# Substitutions in a nanobody against an IrrE N-terminal-like protein

The target is an IrrE N-terminal-like domain-containing protein from Candidatus Pacearchaeota.

Target sequence: MGVYQGYQIFMRHHGKVIPLSLQEGHSGFFEVIRSIDIIAIGVNESLTQPEKVKTIIHEFVHLGIEREHIFGDYNSNPFNNMDKNDFTRYEENVESLTQDIYNCQPRFVEHIMQRFLRKD

Starting nanobody, numbered sequentially along the chain: QVQLQESGGGLVQAGGSLRLSCAVSGITFSGASMYWYRQAPGKQRELVAIITPKGLKLYADSAKGRFTISRDNTKNTVYLQMDNLKPEDTAVYYCNAEWRRTSYWGQGTQVTVSS

The predicted pose of the binder on its target:
């Protein structure tokens, strides 16, 4: 399943989940910081804990699908150059997969919560 | 041609503050990851801070809580605000941009912190 591939790549490359302030309606994103071999997931800090978990899963799905392109040039990455219709369809597919994982993979959901969102 | 020009260095007493700037031309600045590095005499160059195109900020342990990286995409400029400076912060500070798989470097600006 592509989400587990995304998770594995994230962890292999010293993955960091970073809370930050985002505009309402913007949940998160991932970025690759190639020179220091880090993949970062930014998560809107105003989200509820379930929403944060879904956001992280959403980014793992992106990483899994995009895995062959995430270490290449930003501007030649086909996922950064989609037209609006293709991007909308792609995001709808990622969201559908995210919902399925969240509803049907409770061990993975709990693991994400404990690993990235549990405070000391 | 790509140019990165640092400014804002100088001599400051311990506990003081400086703000470094790096003006960038010749690339699509809003799509570049921007870095500050520093190199003290006799030491290897070390990472200080990173700001990504989407605004994520990462800091070396030595900079956390004292330094703040920021960017202004309308001015094609990245900043490093340095507070509570210590003598061990004395170094040449380099601006670095990563854009289209290529790394570009400025010439550096000297920061000297006296005790």
């Amino acid at each position: 399943m592509g989400v587990y591939q995304g998770y594995q790549i994230f962890m292999r490359h010293h993955g960091k989940v970073i809370p930050l302030s985002l505009q309402e309606g913007h949940s998160g994103f991932f970025e690759v910081i190639r020179s220091i071999d880090i993949i970062a997931i930014g998560v809107n800090e105003s989200l509820t804990q379930p929403e944060k978990v879904k956001t992280i899963i959403h980014e793992f799905v992106h990483l899994g699908i995009e895995r062959e392109h995430i270490f290449g040039d930003y501007n030649s990455n086909p996922f950064n150059n989609m037209d609006k219709n293709d991007f909308t369809r792609y995001e709808e597919n990622v969201e559908s997969l995210t919902q399925d994982i969240y509803n049907c993979q409770p061990r993975f959901v709990e693991h994400i919560m404990q690993r990235f969102l549990r405070k000391d | 041609q790509v140019q990165l020009q640092e400014s804002g260095g100088g001599l400051v007493q311990a506990g003081g503050s400086l703000r470094l700037s790096c003006a960038v031309s010749g690339i699509t600045f809003s799509g570049a990851s921007m870095y500050w590095y520093r190199q003290a005499p006799g030491k290897q160059r070390e990472l200080v801070a990173i700001i990504t195109p989407k605004g994520l900020k990462l800091y070396a342990d030595s900079a956390k809580g004292r330094f703040t990286i920021s960017r202004d995409n309308t001015k094609n400029t990245v900043y490093l605000q340095m507070d509570n400076l210590k003598p061990e912060d004395t170094a040449v500070y380099y601006c670095n941009a990563e854009w289209r798989r290529t790394s570009y470097w400025g010439q550096g600006t000297q920061v000297t912190v006296s005790s």

All structures here are predicted, and every effect comes from comparing modelled interfaces rather than from measurement.

Design 1. The starting nanobody is the first template, the best design so far on which substitutions are made. It receives proline 53 to glycine in CDR2 and arginine 100 to tyrosine in CDR3. Pro53 only grazes target Glu31, and Arg100 lies lightly against target Asp73 and Asn75. Predicted affinity decreases sharply, and the template stays. No reliable binding pose emerges. Such faint contacts hardly explain this, but replacing rigid proline with flexible glycine may loosen CDR2.

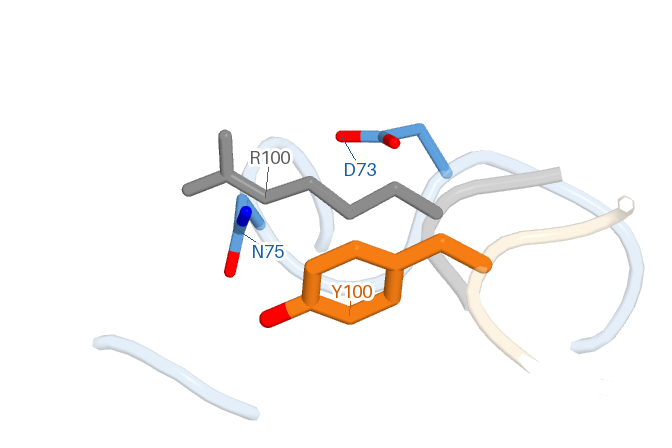
Arginine 100 to tyrosine near target Asp73 and Asn75, with the old side chain gray, the new one orange and target residues blue. Dashes in these pictures mark polar contacts in a single prediction; the description keeps to bonds found in a majority of the models.

Design 2. The substitutions are serine 33 to asparagine in CDR1 and leucine 56 to isoleucine in CDR2. Ser33 has no steady contact, while Leu56 rests on the target's strands at Ile18, Leu20, Phe29, Glu31 and Ala40. This design ranks higher and becomes the template. Asn33 brushes target Val32 and Ile33, Ile56 packs on just Phe29 and Ala40, and binder Leu58 loses its packing on target Ile18. The contacts do not explain the gain, though a β-branched isoleucine may steady the binder's backbone.

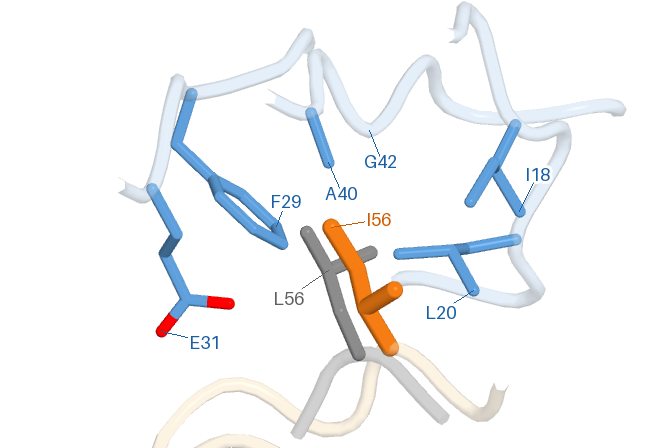
Leucine 56 to isoleucine among target Ile18, Leu20, Phe29, Glu31 and Ala40.

Design 3. Lysine 54 to tryptophan in CDR2 is paired with arginine 100 to histidine. Lys54 lies against target Phe29 and Glu31, and its backbone hydrogen-bonds to Glu31. Arg100 barely reaches target Asn75. The pair ranks far lower and is dropped. The model cannot place this binder with confidence. Tryptophan may fit poorly where a flexible lysine lay, or the loss of Arg100 may matter more than its contact suggests.

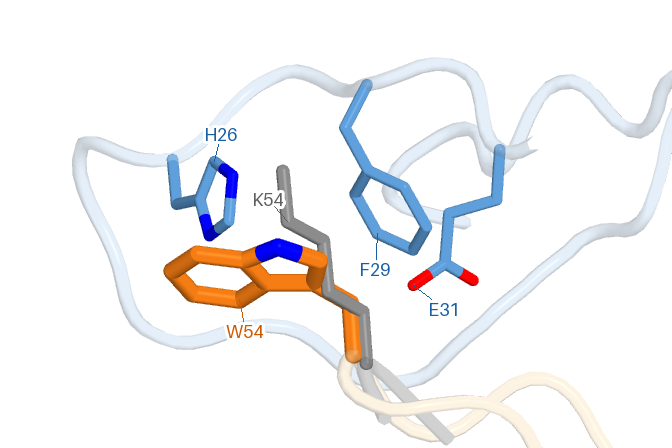
Lysine 54 to tryptophan beside target His26, Phe29 and Glu31.

Design 4. Asparagine 33 to alanine comes with isoleucine 50 to lysine in CDR2. Asn33 skims target Val32 and Ile33, and Ile50 packs against target Ile33 and Ile36. Predicted affinity decreases steeply, so neither is kept. There is no dependable pose to inspect. The lysine is the likelier cause, since burying a charge against isoleucines costs it water and offers no polar partner in return.

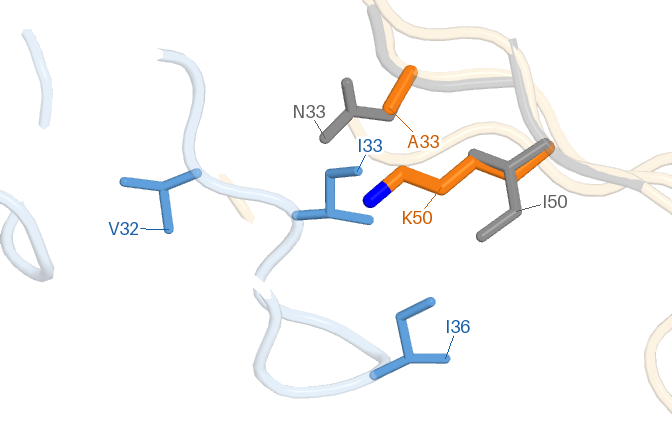
Isoleucine 50 to lysine and asparagine 33 to alanine, laid on the template's pose near target Val32, Ile33 and Ile36.

Design 5. Next come asparagine 33 to threonine and, in CDR3, threonine 102 to glutamate. Asn33 has its light contact with target Val32 and Ile33, while Thr102 touches nothing consistently. Predicted affinity increases, and both substitutions enter the template. Thr33 only grazes target Ile33, and Glu102 also lacks a steady partner. With no new contact to account for it, the benefit may be indirect, through loop shape or overall charge.

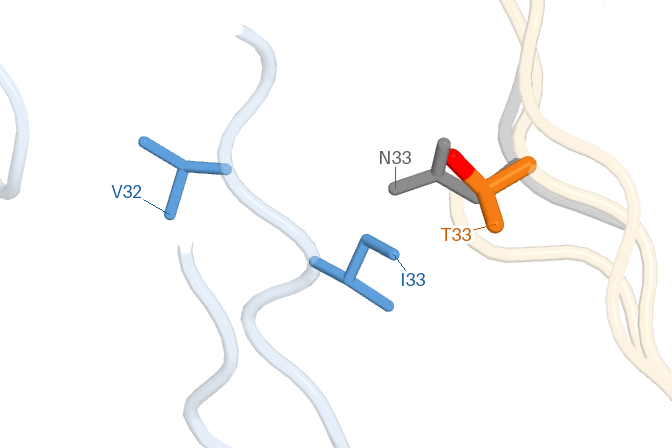
Asparagine 33 to threonine near target Val32 and Ile33.

Design 6. This design combines isoleucine 56 to leucine with leucine 58 to methionine, both in CDR2. Ile56 sits on target Phe29 and Ala40, and Leu58 loosely borders target Lys16, Ile18, Ile33 and Ile38. It ranks lower, leaving the template as it was. Yet Leu56 packs on target Ile18, Leu20 and Phe29, Met58 packs on Lys16 and Ile18, and binder Arg101 gains a hydrogen bond to the backbone of target Gly72. Broader contact need not mean better fit, and these more flexible side chains may cost more to hold in place.

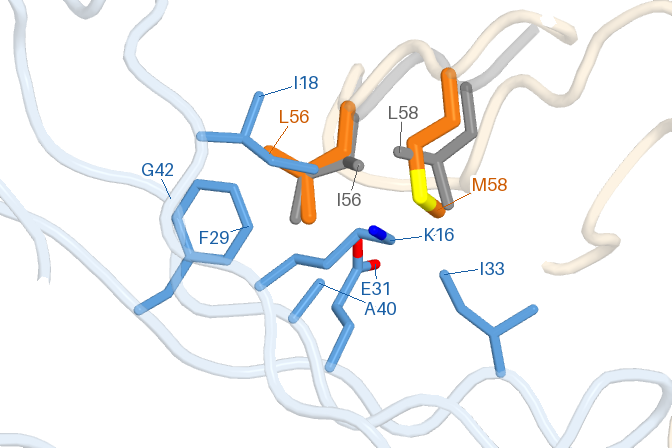
Isoleucine 56 to leucine and leucine 58 to methionine among target Lys16, Ile18, Phe29, Ile33 and Ala40.

Design 7. CDR2 receives threonine 52 to arginine and leucine 58 to isoleucine. Thr52 hydrogen-bonds to target Glu31 and packs on Glu31 and Ile33, while Leu58 has its loose contacts around target Ile18. The result is a large decrease in predicted affinity, and the design is set aside. Its pose is uncertain. Arginine could in principle pair with Glu31, but it is probably too long for a site where threonine fits closely.

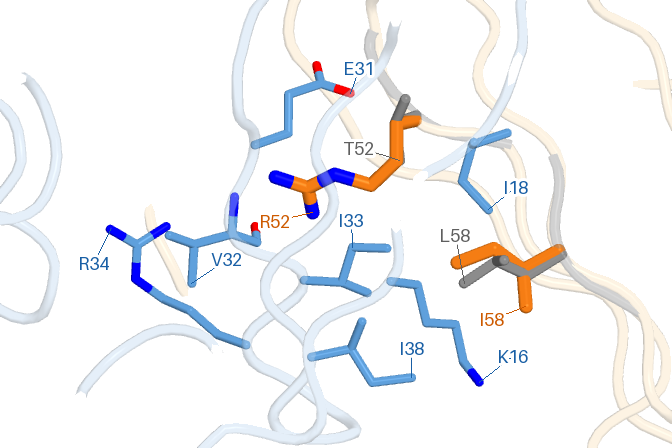
Threonine 52 to arginine and leucine 58 to isoleucine, laid on the template's pose near target Lys16, Ile18, Glu31 and Ile33.

Design 8. Isoleucine 50 to phenylalanine is tried with proline 53 to glycine. Ile50 lies on target Ile33 and Ile36, and Pro53 just meets target Glu31. The design ranks far below the template, which is retained. Phe50 and Gly53 keep the same partners, but CDR3 contacts shift. Arg100 gains a hydrogen bond to target Asn75, while Arg101 packs on target Asp73 and loses its bond to the Phe71 backbone. The larger ring may nudge the binder out of position, or glycine may slacken CDR2, as suspected in design 1.

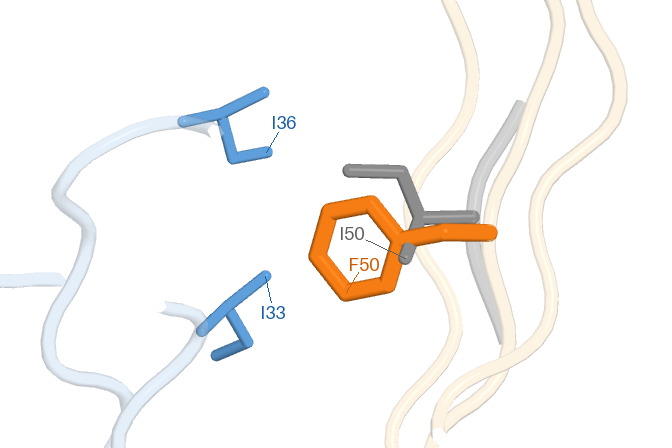
Isoleucine 50 to phenylalanine against target Ile33 and Ile36.

Design 9. Here the substitutions are lysine 54 to glutamate and, in CDR3, glutamate 98 to serine. Lys54 contacts target Phe29 and Glu31, while Glu98 packs on Arg34 and hydrogen-bonds to Ser35 in a target loop. Predicted affinity decreases greatly, and both are discarded. No convincing pose is found. Either could be responsible, since Glu54 would bring a like charge toward target Glu31 and Ser98 may be too short to reach the loop.

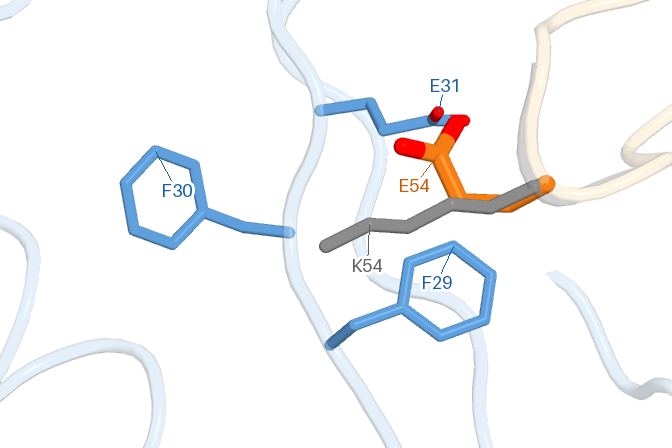
Lysine 54 to glutamate, laid on the template's pose beside target Phe29, Phe30 and Glu31.

Design 10. Proline 53 to histidine accompanies glutamate 98 to leucine. Pro53 is at the fringe of target Glu31, and Glu98 engages target Arg34 and Ser35. Ranking much lower, this design leaves the template unchanged. The model settles on no trustworthy pose. Leucine's side chain cannot hydrogen-bond to Ser35, and histidine lacks proline's backbone restraint, so both are plausible causes.

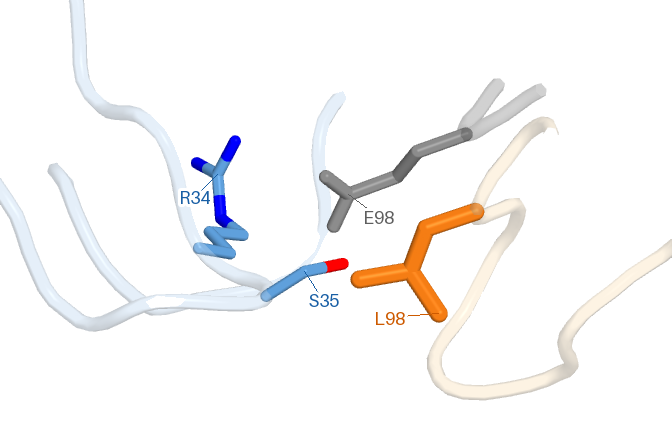
Glutamate 98 to leucine, laid on the template's pose beside target Arg34 and Ser35.

Design 11. Tyrosine 35 to glutamate in CDR1 is joined by arginine 101 to aspartate in CDR3. Tyr35 packs on target Ile33 and Ser35 and hydrogen-bonds to the serine. Arg101 bonds to the backbone of target Phe71 but sits near the like charge of target Arg34. Predicted affinity increases, making this the new template. Glu35 keeps the bond to Ser35, while Asp101 packs on target Asp73 and Tyr74 and bonds to the Tyr74 backbone. Binder Ile56 now reaches target Ile18, and Glu98 trades its bond with Ser35 for packing. Relieving the repulsion from Arg34 and gripping the helix at Tyr74 may outweigh the new like charge near Asp73, though Glu35 could share the credit.

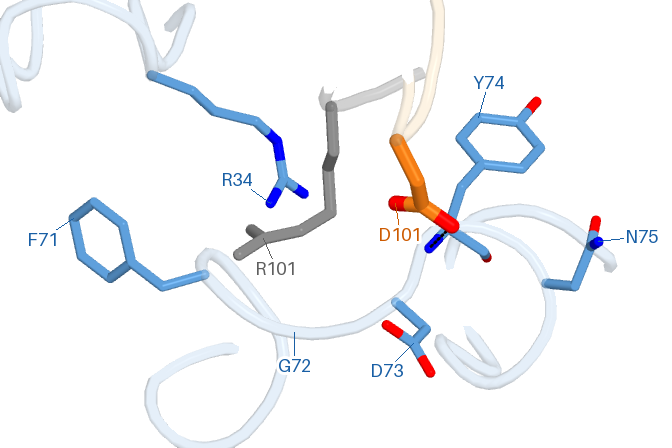
Arginine 101 to aspartate among target Arg34, Phe71, Asp73 and Tyr74.

Design 12. Leucine 58 to methionine is now paired with arginine 100 to serine. In this template Leu58 packs on target Lys16 and Ile33, and Arg100 on target Tyr74. The design ranks lower and is not carried forward. Met58 adds target Ile38, Ser100 hydrogen-bonds to target Asn75, and binder Asp101 forms a salt bridge with target Arg34. However, positions 100 and 101 both stop packing on Tyr74, and binder Glu98 no longer packs on target Ser35. Exposed polar bonds compete with water and may not repay that loss.

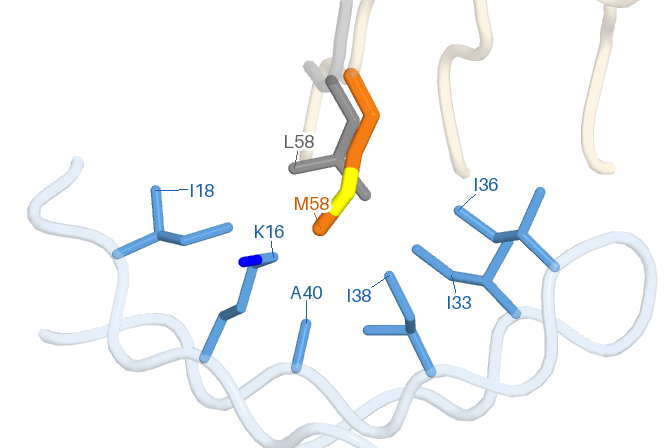
Leucine 58 to methionine among target Lys16, Ile18, Ile33 and Ile38.

Design 13. The same positions receive leucine 58 to asparagine and arginine 100 to lysine. Leu58 starts against target Lys16 and Ile33, and Arg100 against target Tyr74. Predicted affinity decreases, so the template stands. Lys100 preserves the Tyr74 contact, but Asn58 packs on target Ile36 instead of the strands. Again binder Asp101 gains the salt bridge to Arg34 while Glu98 loses its packing on Ser35. A polar amide probably suits this largely hydrophobic patch less well than leucine.

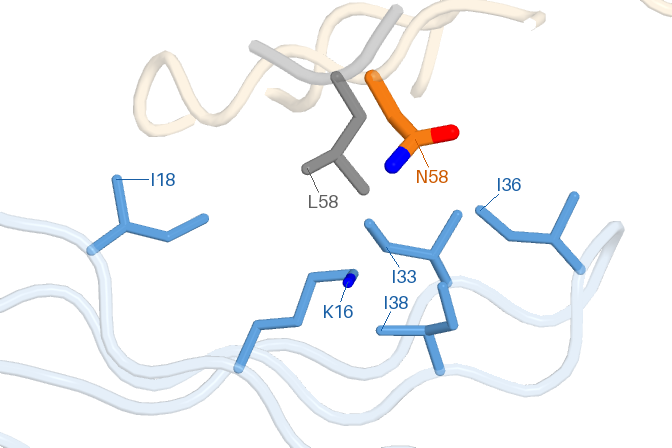
Leucine 58 to asparagine near target Lys16, Ile33 and Ile36.

Design 14. Threonine 52 to tryptophan is combined with aspartate 101 to serine. Thr52 bonds to target Glu31 and packs beside target Ile33, while Asp101 contacts target Asp73 and Tyr74. This combination ranks far lower and is abandoned. It yields no credible pose. Like arginine in design 7, tryptophan probably overfills position 52, although the loss of Asp101 may contribute.

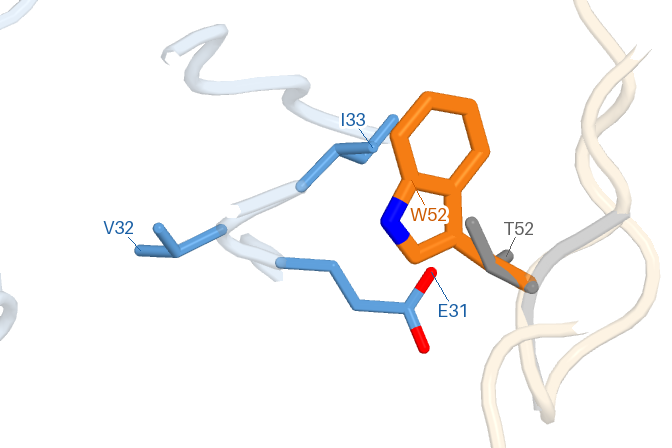
Threonine 52 to tryptophan, laid on the template's pose against target Glu31, Val32 and Ile33.

Design 15. Isoleucine 56 to leucine comes with aspartate 101 to glycine. Ile56 covers target Ile18, Phe29 and Ala40, and Asp101 holds the backbone of target Tyr74. There is a decrease in predicted affinity, and neither substitution is adopted. Leu56 adds target Leu20, but Gly101 merely brushes target Arg34. Losing the hold on Tyr74 is a likely cause, and the outcome also fits the preference for Ile56 suggested by designs 2 and 6.

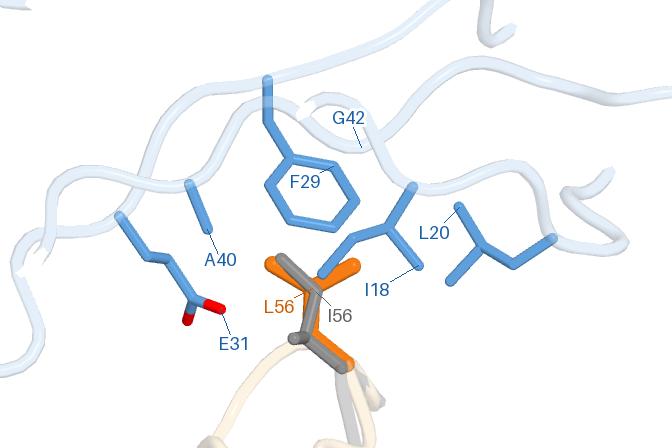
Isoleucine 56 to leucine among target Ile18, Leu20, Phe29 and Ala40.

Design 16. Lysine 54 to phenylalanine is tested with aspartate 101 to histidine. Lys54 lies along target Phe29 and Glu31, and Asp101 against target Asp73 and Tyr74. The design ranks lower, and the template is kept. Phe54 retains the lysine's contacts and adds target His26, so a ring can fit here. His101 packs on target Arg34 and Tyr74 and bonds to Arg34, but the Tyr74 backbone bond is gone, as is the packing of binder Glu98 on target Ser35. These losses, or removing a positive charge near Glu31, may explain the drop.

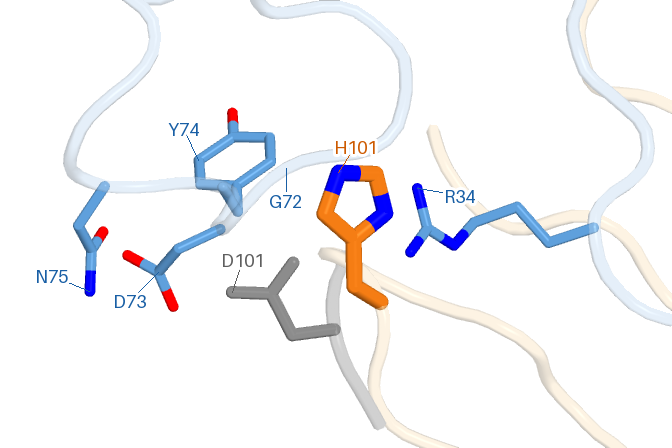
Aspartate 101 to histidine among target Arg34, Asp73 and Tyr74.

Design 11 is the best overall, with a confidently modelled interface and a predicted affinity far above the start. It carries serine 33 to threonine, tyrosine 35 to glutamate, leucine 56 to isoleucine, arginine 101 to aspartate and threonine 102 to glutamate.

Final sequence: QVQLQESGGGLVQAGGSLRLSCAVSGITFSGATMEWYRQAPGKQRELVAIITPKGIKLYADSAKGRFTISRDNTKNTVYLQMDNLKPEDTAVYYCNAEWRDESYWGQGTQVTVSS

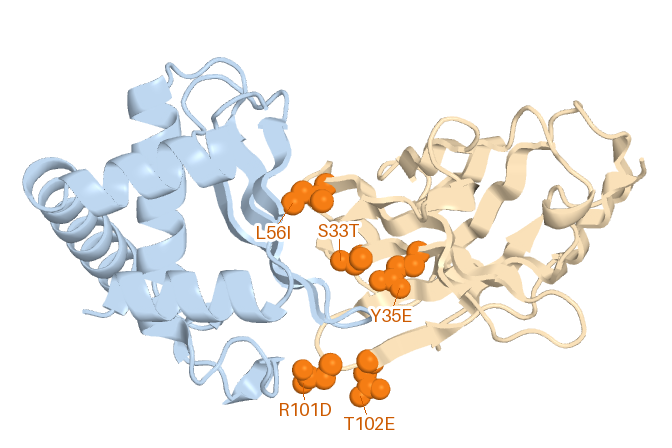
The final complex, with the target pale blue, the binder pale orange and side chains that differ from the start as orange spheres.

Because substitutions came in pairs, the preferences of single positions remain inferences. On the target's strands and the adjoining Ile36, the predictions favor branched aliphatic side chains: binder Ile50 on Ile33 and Ile36, framework Leu47 on Ile36, Ile56 on Ile18, Phe29 and Ala40, and Leu58 on Lys16 and Ile33. Around target Glu31 they favor a small hydrogen-bonding Thr52, a rigid Pro53 and a long, positive Lys54.

Along the target's loops and helix, the predictions favor binder Glu35 and Glu98 at target Ser35, Arg100 against target Tyr74, and a short, acidic Asp101 bonded to the Tyr74 backbone. They argue against charge or an aromatic ring at binder position 50, bulk at 52, and replacing Pro53, Glu98 or Arg100. Extra contacts alone are a poor guide, since even the designs that gain a salt bridge to target Arg34 rank lower.